Researcher: The most distinctive feature of this site is a lysine near the target's C-terminal end, which the binder meets with two acids. The target is a CheY-like chemotaxis protein from Bacteroidota.
Target sequence: MENNEIKGNVSEGRTVLVAEDVESNFLLLKAIIGKMYNLLHAWNGKEAVEIYEQFQPDLILMDIKMPEMDGLEATRIIRKVSQEIPIIALTAFAFDDDRVKALEAGCNDYLTKPLSAPLLKETIAKYLV
Starting binder, 63 residues: SLIYKPVIFELKIKNKEELEEVKRDLDDFVRDEGEDIKSAEILEIRKEGDDWIVTVRILKLVN

A model of the two together, with the target as the first chain:
């Protein structure tokens, strides 16, 4: 069996879980980073937890405001079982209180909407070492 | 026949180089998604504070 993996043709299939309840927000993210990563999509915090448990993504983009279970609650649940997975909060609010809440729930970073494409790409790359 | 719906979102940019990056990302997205995405168009660019807000319309296949 030839060792093709040594020649640097390793699958780069890094997987990013996107928790977004609004289709336009998901399509925005897919347009910016879908060529770079395998995207999984959760429509709410409960699905985000379930998909995290089933597929073990490499990073989570977590919209904070979602129905049924919000992103802060989903983050806290995930942090009970993993302190290592990067979680980047997506929020419409840039106030210090919102940043503090995301960090206290266990997010590693946050991005404010409307998103900057280069900042989004840089932030994801920062956490996928 | 294929039926498409509009989907609209906003991005922020700081300058012309970032606008060109958005255009490339949208062109790649339309190309890579086949029939699922028919087009992506910039509808408006407006100034908000130190940033510019780009409004994009995508035509998304209804299934």
């Amino acid at each position: 069996m030839e060792n093709n993996e040594i020649k640097g043709n390793v699958s780069e299939g890094r997987t990013v879980l996107v928790a977004e309840d609004v289709e336009s927000n998901f399509l925005l993210l897919k347009a910016i980073i879908g060529k770079m990563y395998n995207l999984l999509h959760a429509w709410n915090g409960k699905e985000a937890v379930e998909i995290y448990e089933q597929f073990q993504p490499d990073l989570i983009l977590m919209d904070i405001k979602m129905p049924e279970m919000d992103g802060l609650e989903a983050t806290r649940i995930i942090r009970k079982v993993s302190q290592e997975i990067p979680i980047i909060a997506l929020t419409a609010f840039a106030f210090d209180d919102d940043r503090v809440k995301a960090l206290e729930a266990g997010c590693n970073d946050y991005l404010t909407k409307p998103l900057s494409a280069p900042l989004l790409k840089e932030t994801i790359a920062k956490y996928l070492v | 026949s294929l039926i498409y719906k509009p989907v609209i979102f906003e991005l922020k940019i700081k300058n012309k180089e970032e606008l060109e990056e958005v255009k490339r990302d949208l062109d790649d997205f339309v190309r890579d998604e086949g029939e699922d995405i028919k087009s992506a168009e910039i509808l408006e660019i407006r100034k908000e504070g130190d940033d510019w807000i780009v409004t994009v319309r995508i035509l998304k296949l209804v299934n």

Modeller: That lysine is the target's K121, and the binder's E21 and D25, both on helix 1, form salt bridges with it. The same helix sends D28 to the target's K35 and E33 to K30, and lays F29 against K30 and A31. Strand 1 runs beside it: V7 lies against S24 and L27, F9 and L11 against L28, and K5 pairs with E23. These structures, and every verdict below, are computed; no experiment stands behind them.

Researcher: Round one is K12I+E48D. K12, on strand 1, lies against the target's P114 and S116 and shares a backbone-backbone H-bond with L115. E48, on strand 2, has no lasting contact. Is complex formation favoured or disfavoured?

Modeller: Favoured, by prediction, so this becomes the incumbent. I12 keeps the backbone bond to L115 and still rests on S116. A nonpolar side chain probably suits this spot better than a charged one, though E48D came along too.

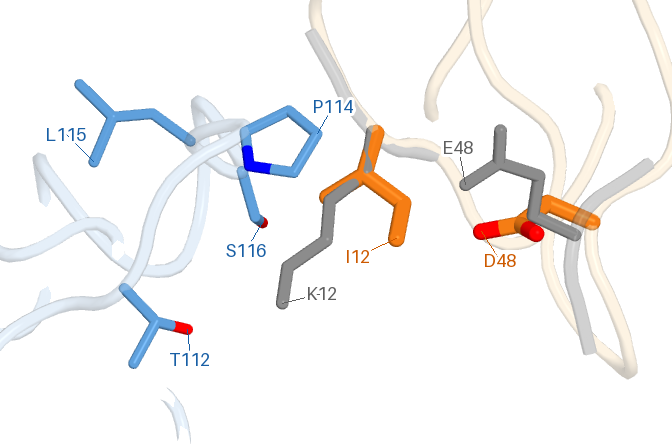
K12I+E48D near the target's P114, L115 and S116, with the old side chains gray, the new ones orange and the target's residues blue. Throughout, dashed lines are the polar contacts of just the one model drawn; the text goes by what most predictions agree on, which may be fewer bonds.

Researcher: Next, E21D+D28G+E33H on helix 1. These three acids hold salt bridges to K121, K35 and K30 in turn. Does the trio improve or worsen binding?

Modeller: It is predicted to worsen it greatly, and the incumbent stays. D21 and G28 have no lasting target contact, and H33 still leans on K30 but without the salt bridge. The likely reason is lost charge pairing with the target's lysines; the round can't say which loss matters most.

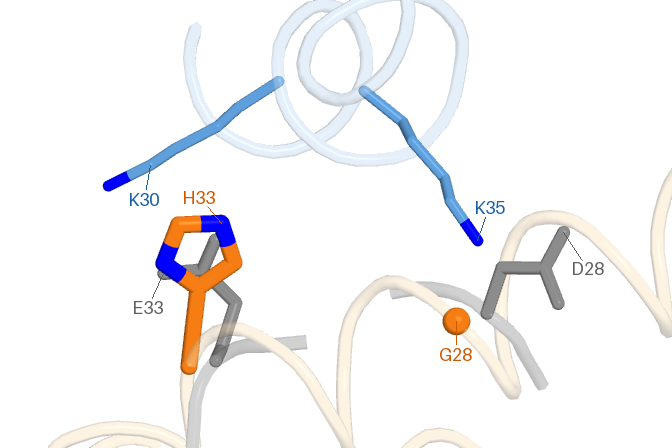
D28G and E33H beside the target's K30 and K35.

Researcher: Now K5Q+I58M. K5, on strand 1, pairs with the target's E23; I58, on strand 3, rests on L27. Would this variant outcompete the incumbent?

Modeller: No, plausibly it would lose, on the predictions. Q5 only brushes E23, and M58 leaves L27 for a light touch on A31. Glutamine has no charge to offer E23, which may explain part of it, even though the binder's K60 picks up a salt bridge there.

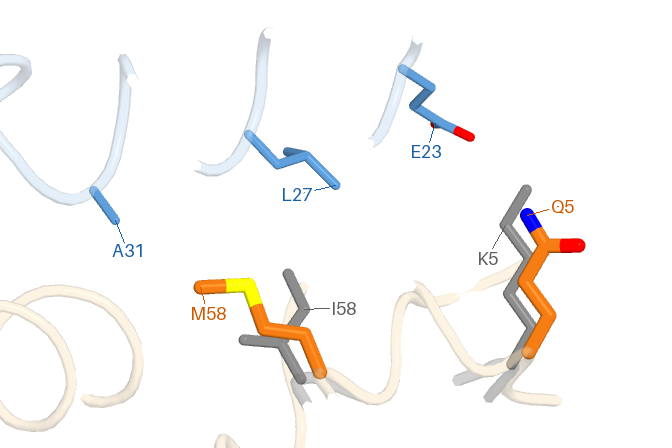
K5Q+I58M near the target's E23, L27 and A31.

Researcher: I8V+E35D is a quieter pair. I8, on strand 1, grazes the target's S24, and E35, in a loop, touches nothing steadily. Is formation favoured or disfavoured?

Modeller: Neither; formation is predicted to be about the same, and the incumbent stays. V8 grazes S24 just as I8 does, and D35 remains without a steady contact. Both swaps are conservative, which fits a neutral result.

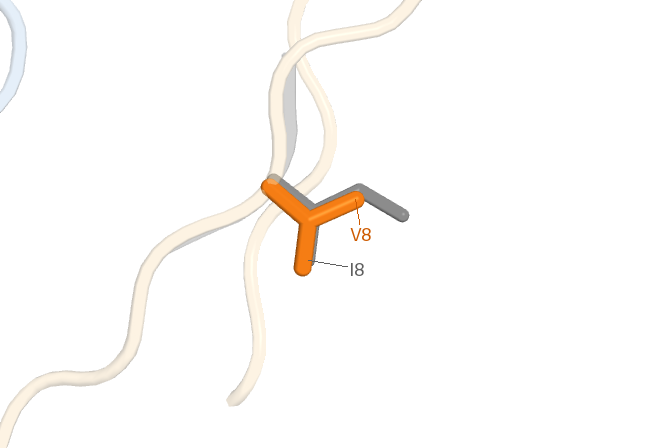
I8V on strand 1, with no target residue close enough to be drawn.

Researcher: Next is I12L+E33I. I12 has its backbone bond to L115 and its contact with S116; E33 has its salt bridge to K30. Better or worse binding?

Modeller: Worse, by prediction, so the mutations are dropped. L12 keeps the backbone bond and touches both P114 and S116, so its contacts look intact. I33 lies along K30, G34 and K35, but it can't form a salt bridge. That lost charge is a plausible cause, not an isolated one.

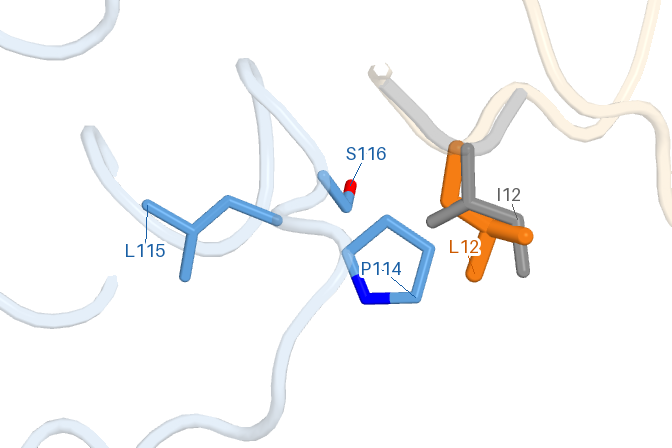
I12L near the target's P114, L115 and S116.

Researcher: F29N+K60Q. F29, on helix 1, covers the target's K30 and A31, while K60, on strand 3, lies on L27. Would the variant beat the incumbent?

Modeller: No, it is predicted to lose by a wide margin. The model can't place this variant reliably, so there are no new contacts to read. Asparagine is smaller and more polar than phenylalanine, so it probably covers K30 and A31 poorly, but K60Q may share the blame.

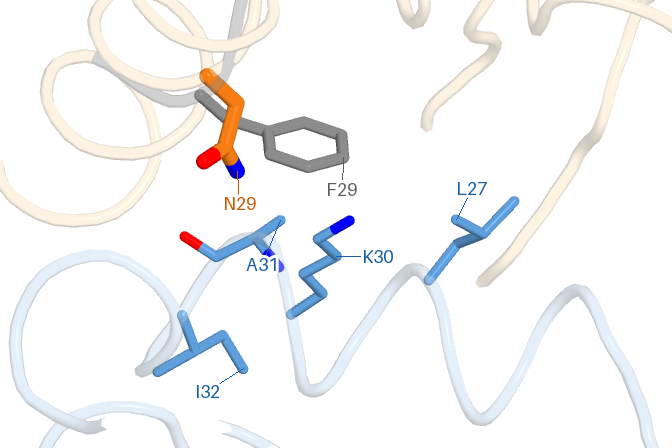
F29N laid onto the earlier design's pose, near the target's L27, K30, A31 and I32.

Researcher: L2K+I8V+D36K: two loop residues with no steady contact, plus I8 and its light touch on S24. Favoured or disfavoured?

Modeller: Disfavoured, by prediction, and the incumbent stays. V8 still grazes S24, K2 and K36 reach nothing steadily, and K60 even gains a salt bridge with E23. The contacts don't explain the drop.

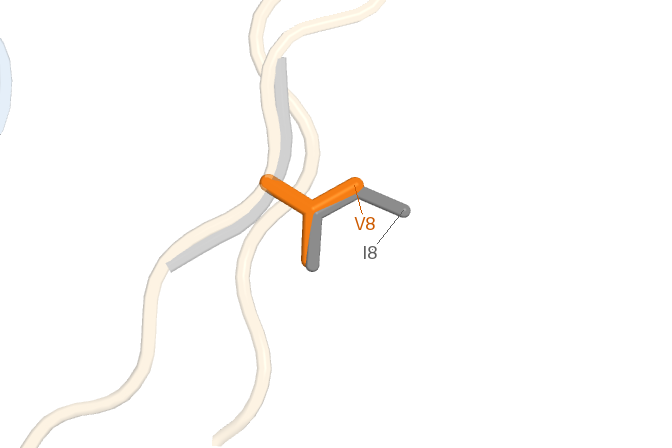
I8V again, with no target residue close enough to be drawn.

Researcher: L11F+D25E+I53V. L11, on strand 1, lies against the target's L28 and I32; D25 pairs with K121; I53, on strand 3, skims P114. Does this improve or worsen binding?

Modeller: It is predicted to worsen it greatly. Yet F11 holds L28 and I32 and adds A117, and E25 keeps the salt bridge. V53 loses its light touch on P114, which seems too small a change to account for the fall. The contacts leave this one unexplained.

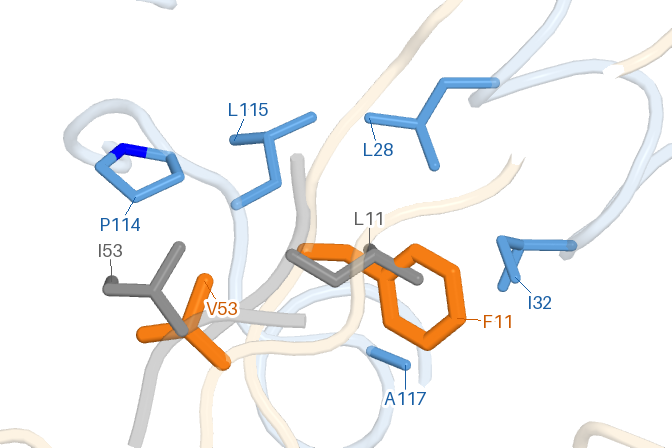
L11F+I53V near the target's L28, I32, P114, L115 and A117.

Researcher: V7F+I8V+K16E. V7 rests on the target's S24 and L27, I8 grazes S24, and K16, on helix 1, has no steady contact. Would it outcompete the incumbent?

Modeller: Yes, plausibly it would, on the predictions, and it takes over as the incumbent. F7 covers E23 as well as S24 and L27. K5 gives up its salt bridge with E23, while K60 forms one. The larger aromatic side chain probably buries more of the target's surface, though three mutations arrived together.

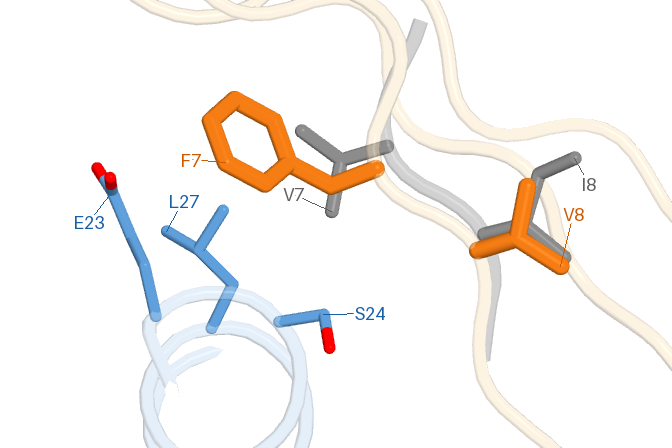
V7F+I8V near the target's E23, S24 and L27.

Researcher: S1D+L2K+A40Y. The first two sit in the N-terminal loop and A40 on strand 2, all without steady target contact. Favoured or disfavoured?

Modeller: Favoured, by prediction, so all three carry forward in a new incumbent. None of the new residues gains a steady contact, and L11 even loses one with L115. The contacts give no reason for the gain.

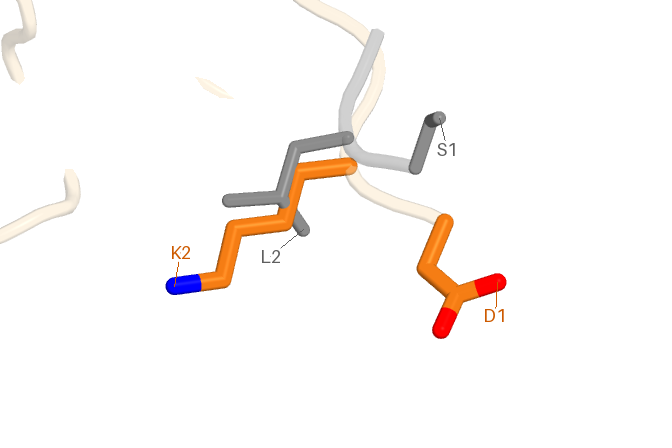
S1D+L2K in the N-terminal loop, with no target residue close enough to be drawn.

Researcher: E21M+D25S+K60S returns to K121, where E21 and D25 both form salt bridges. K60 lies on L27. Improved or worsened?

Modeller: Worsened, and greatly, by prediction. M21 settles on P118, S25 only skims A31 and K121, and S60 does little more with E23 and L27. Losing both negative charges facing K121 is the likely problem, with K60S as a possible contributor.

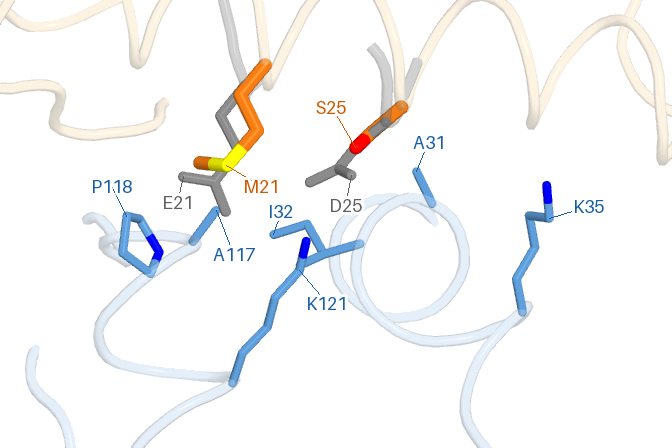
E21M+D25S near the target's A31, I32, K35, A117, P118 and K121.

Researcher: F9W+D25V+F29Y. F9 lies against the target's L28, D25 pairs with K121, and F29 covers K30 and A31. Does it outcompete the incumbent?

Modeller: No, plausibly it would lose badly, on the predictions. The model finds no dependable placement, so the new contacts are unknown. Valine can't replace D25's charge opposite K121, which may contribute; the two aromatic swaps can't be judged separately.

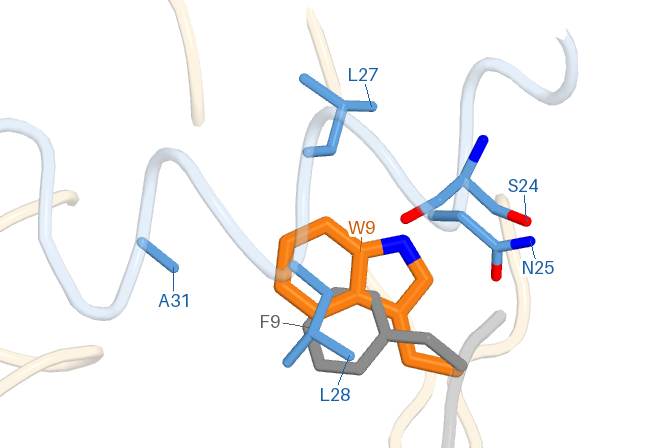
F9W laid onto the earlier design's pose, near the target's S24, N25, L27, L28 and A31.

Researcher: F9A+F29V trims both of those aromatics, the one on L28 and the one on K30 and A31. Favoured or disfavoured?

Modeller: Strongly disfavoured, by prediction. Again the pose is too uncertain to read contacts from. Both replacements are nonpolar but much smaller, so the likely loss is buried surface.

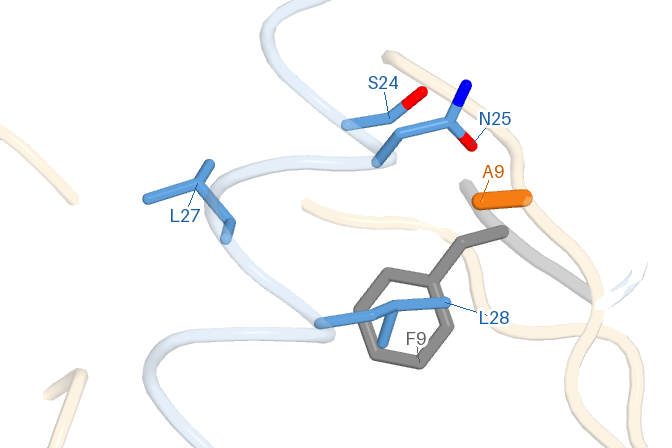
F9A near the target's S24, N25, L27 and L28.

Researcher: E18A+E21D, both on helix 1. E18 lies on the target's P118, and E21 pairs with K121. Better or worse?

Modeller: Much worse, by prediction. Neither A18 nor D21 holds a steady target contact. Aspartate keeps the charge but is shorter than glutamate, so it may not reach K121; E18A clouds the picture.

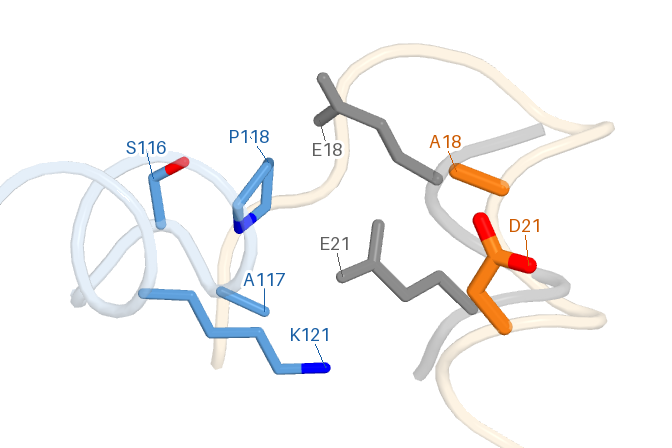
E18A+E21D near the target's S116, A117, P118 and K121.

Researcher: L11D+E21L+V22P. L11 lies on L28, E21 pairs with K121, and V22, on helix 1, lightly touches A117. Would it win?

Modeller: No, it is predicted to lose by a wide margin, with no trustworthy pose to inspect. A charged aspartate is probably a poor partner for the nonpolar L28, but any of the three could be responsible.

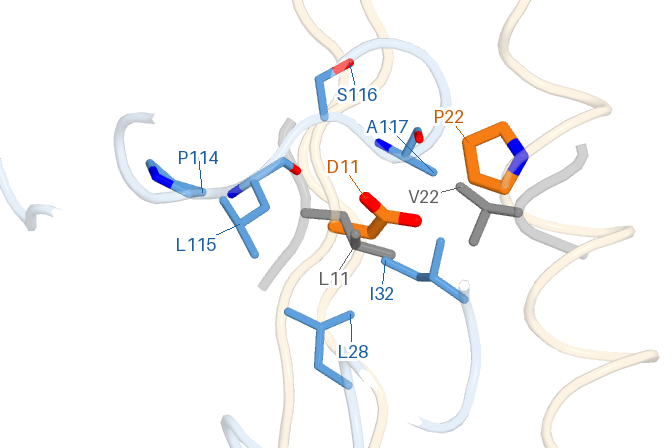
L11D+V22P laid onto the earlier design's pose, near the target's L28, I32, P114, L115, S116 and A117.

Researcher: F7L+F29H+K60E. F7 covers E23, S24 and L27, F29 covers K30 and A31, and K60 lies on L27. Favoured or disfavoured?

Modeller: Strongly disfavoured, by prediction, and once more the placement is unreliable. K60E may put a negative charge near the target's own E23, which would repel it, but the round doesn't separate the three.

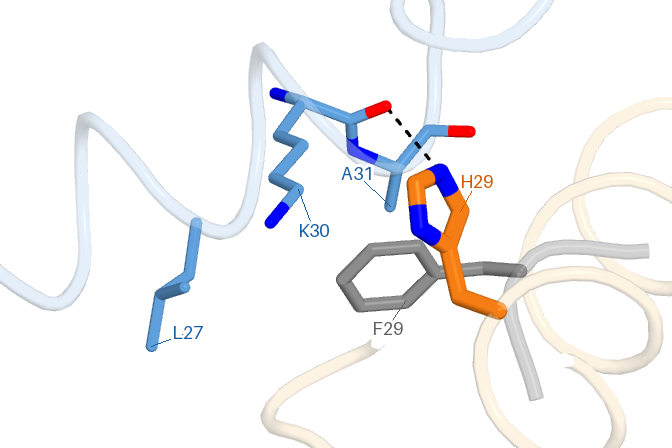
F29H near the target's L27, K30 and A31.

Researcher: So which design stands at the end?

Modeller: The incumbent from the S1D+L2K+A40Y round, which also carries K12I+E48D and V7F+I8V+K16E. It is predicted to be far better than the start.
Final binder: DKIYKPFVFELIIKNEEELEEVKRDLDDFVRDEGEDIKSYEILEIRKDGDDWIVTVRILKLVN

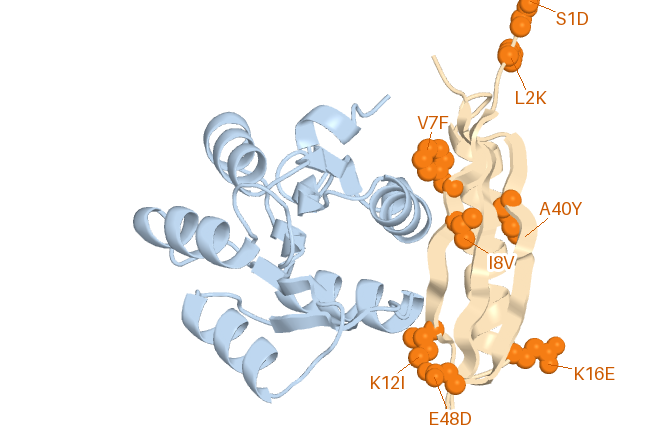
The whole final complex, target pale blue and binder pale orange, with the side chains that differ from the start as orange spheres.

Researcher: What does this target want from a binder?

Modeller: The predictions favor acids on helix 1 facing the target's lysines: E21 and D25 for K121, D28 for K35, E33 for K30. Length may matter at 21, since both rounds with E21D fall far behind. They also favor a nonpolar strand 1: F7 over E23, S24 and L27, F9 and L11 on L28, and I12 by P114 and S116, with its backbone bonded to L115. F29 should stay phenylalanine, as asparagine, tyrosine, valine and histidine all appear in much weaker rounds, though never alone. K60, on L27 and near E23, is best left a lysine, with the same caution. Avoid stripping the helix's acids, shrinking the aromatics or putting charge at position 11. Position 8 tolerates valine. And since some rounds shift with no visible change in contacts, a contact list alone doesn't settle a design.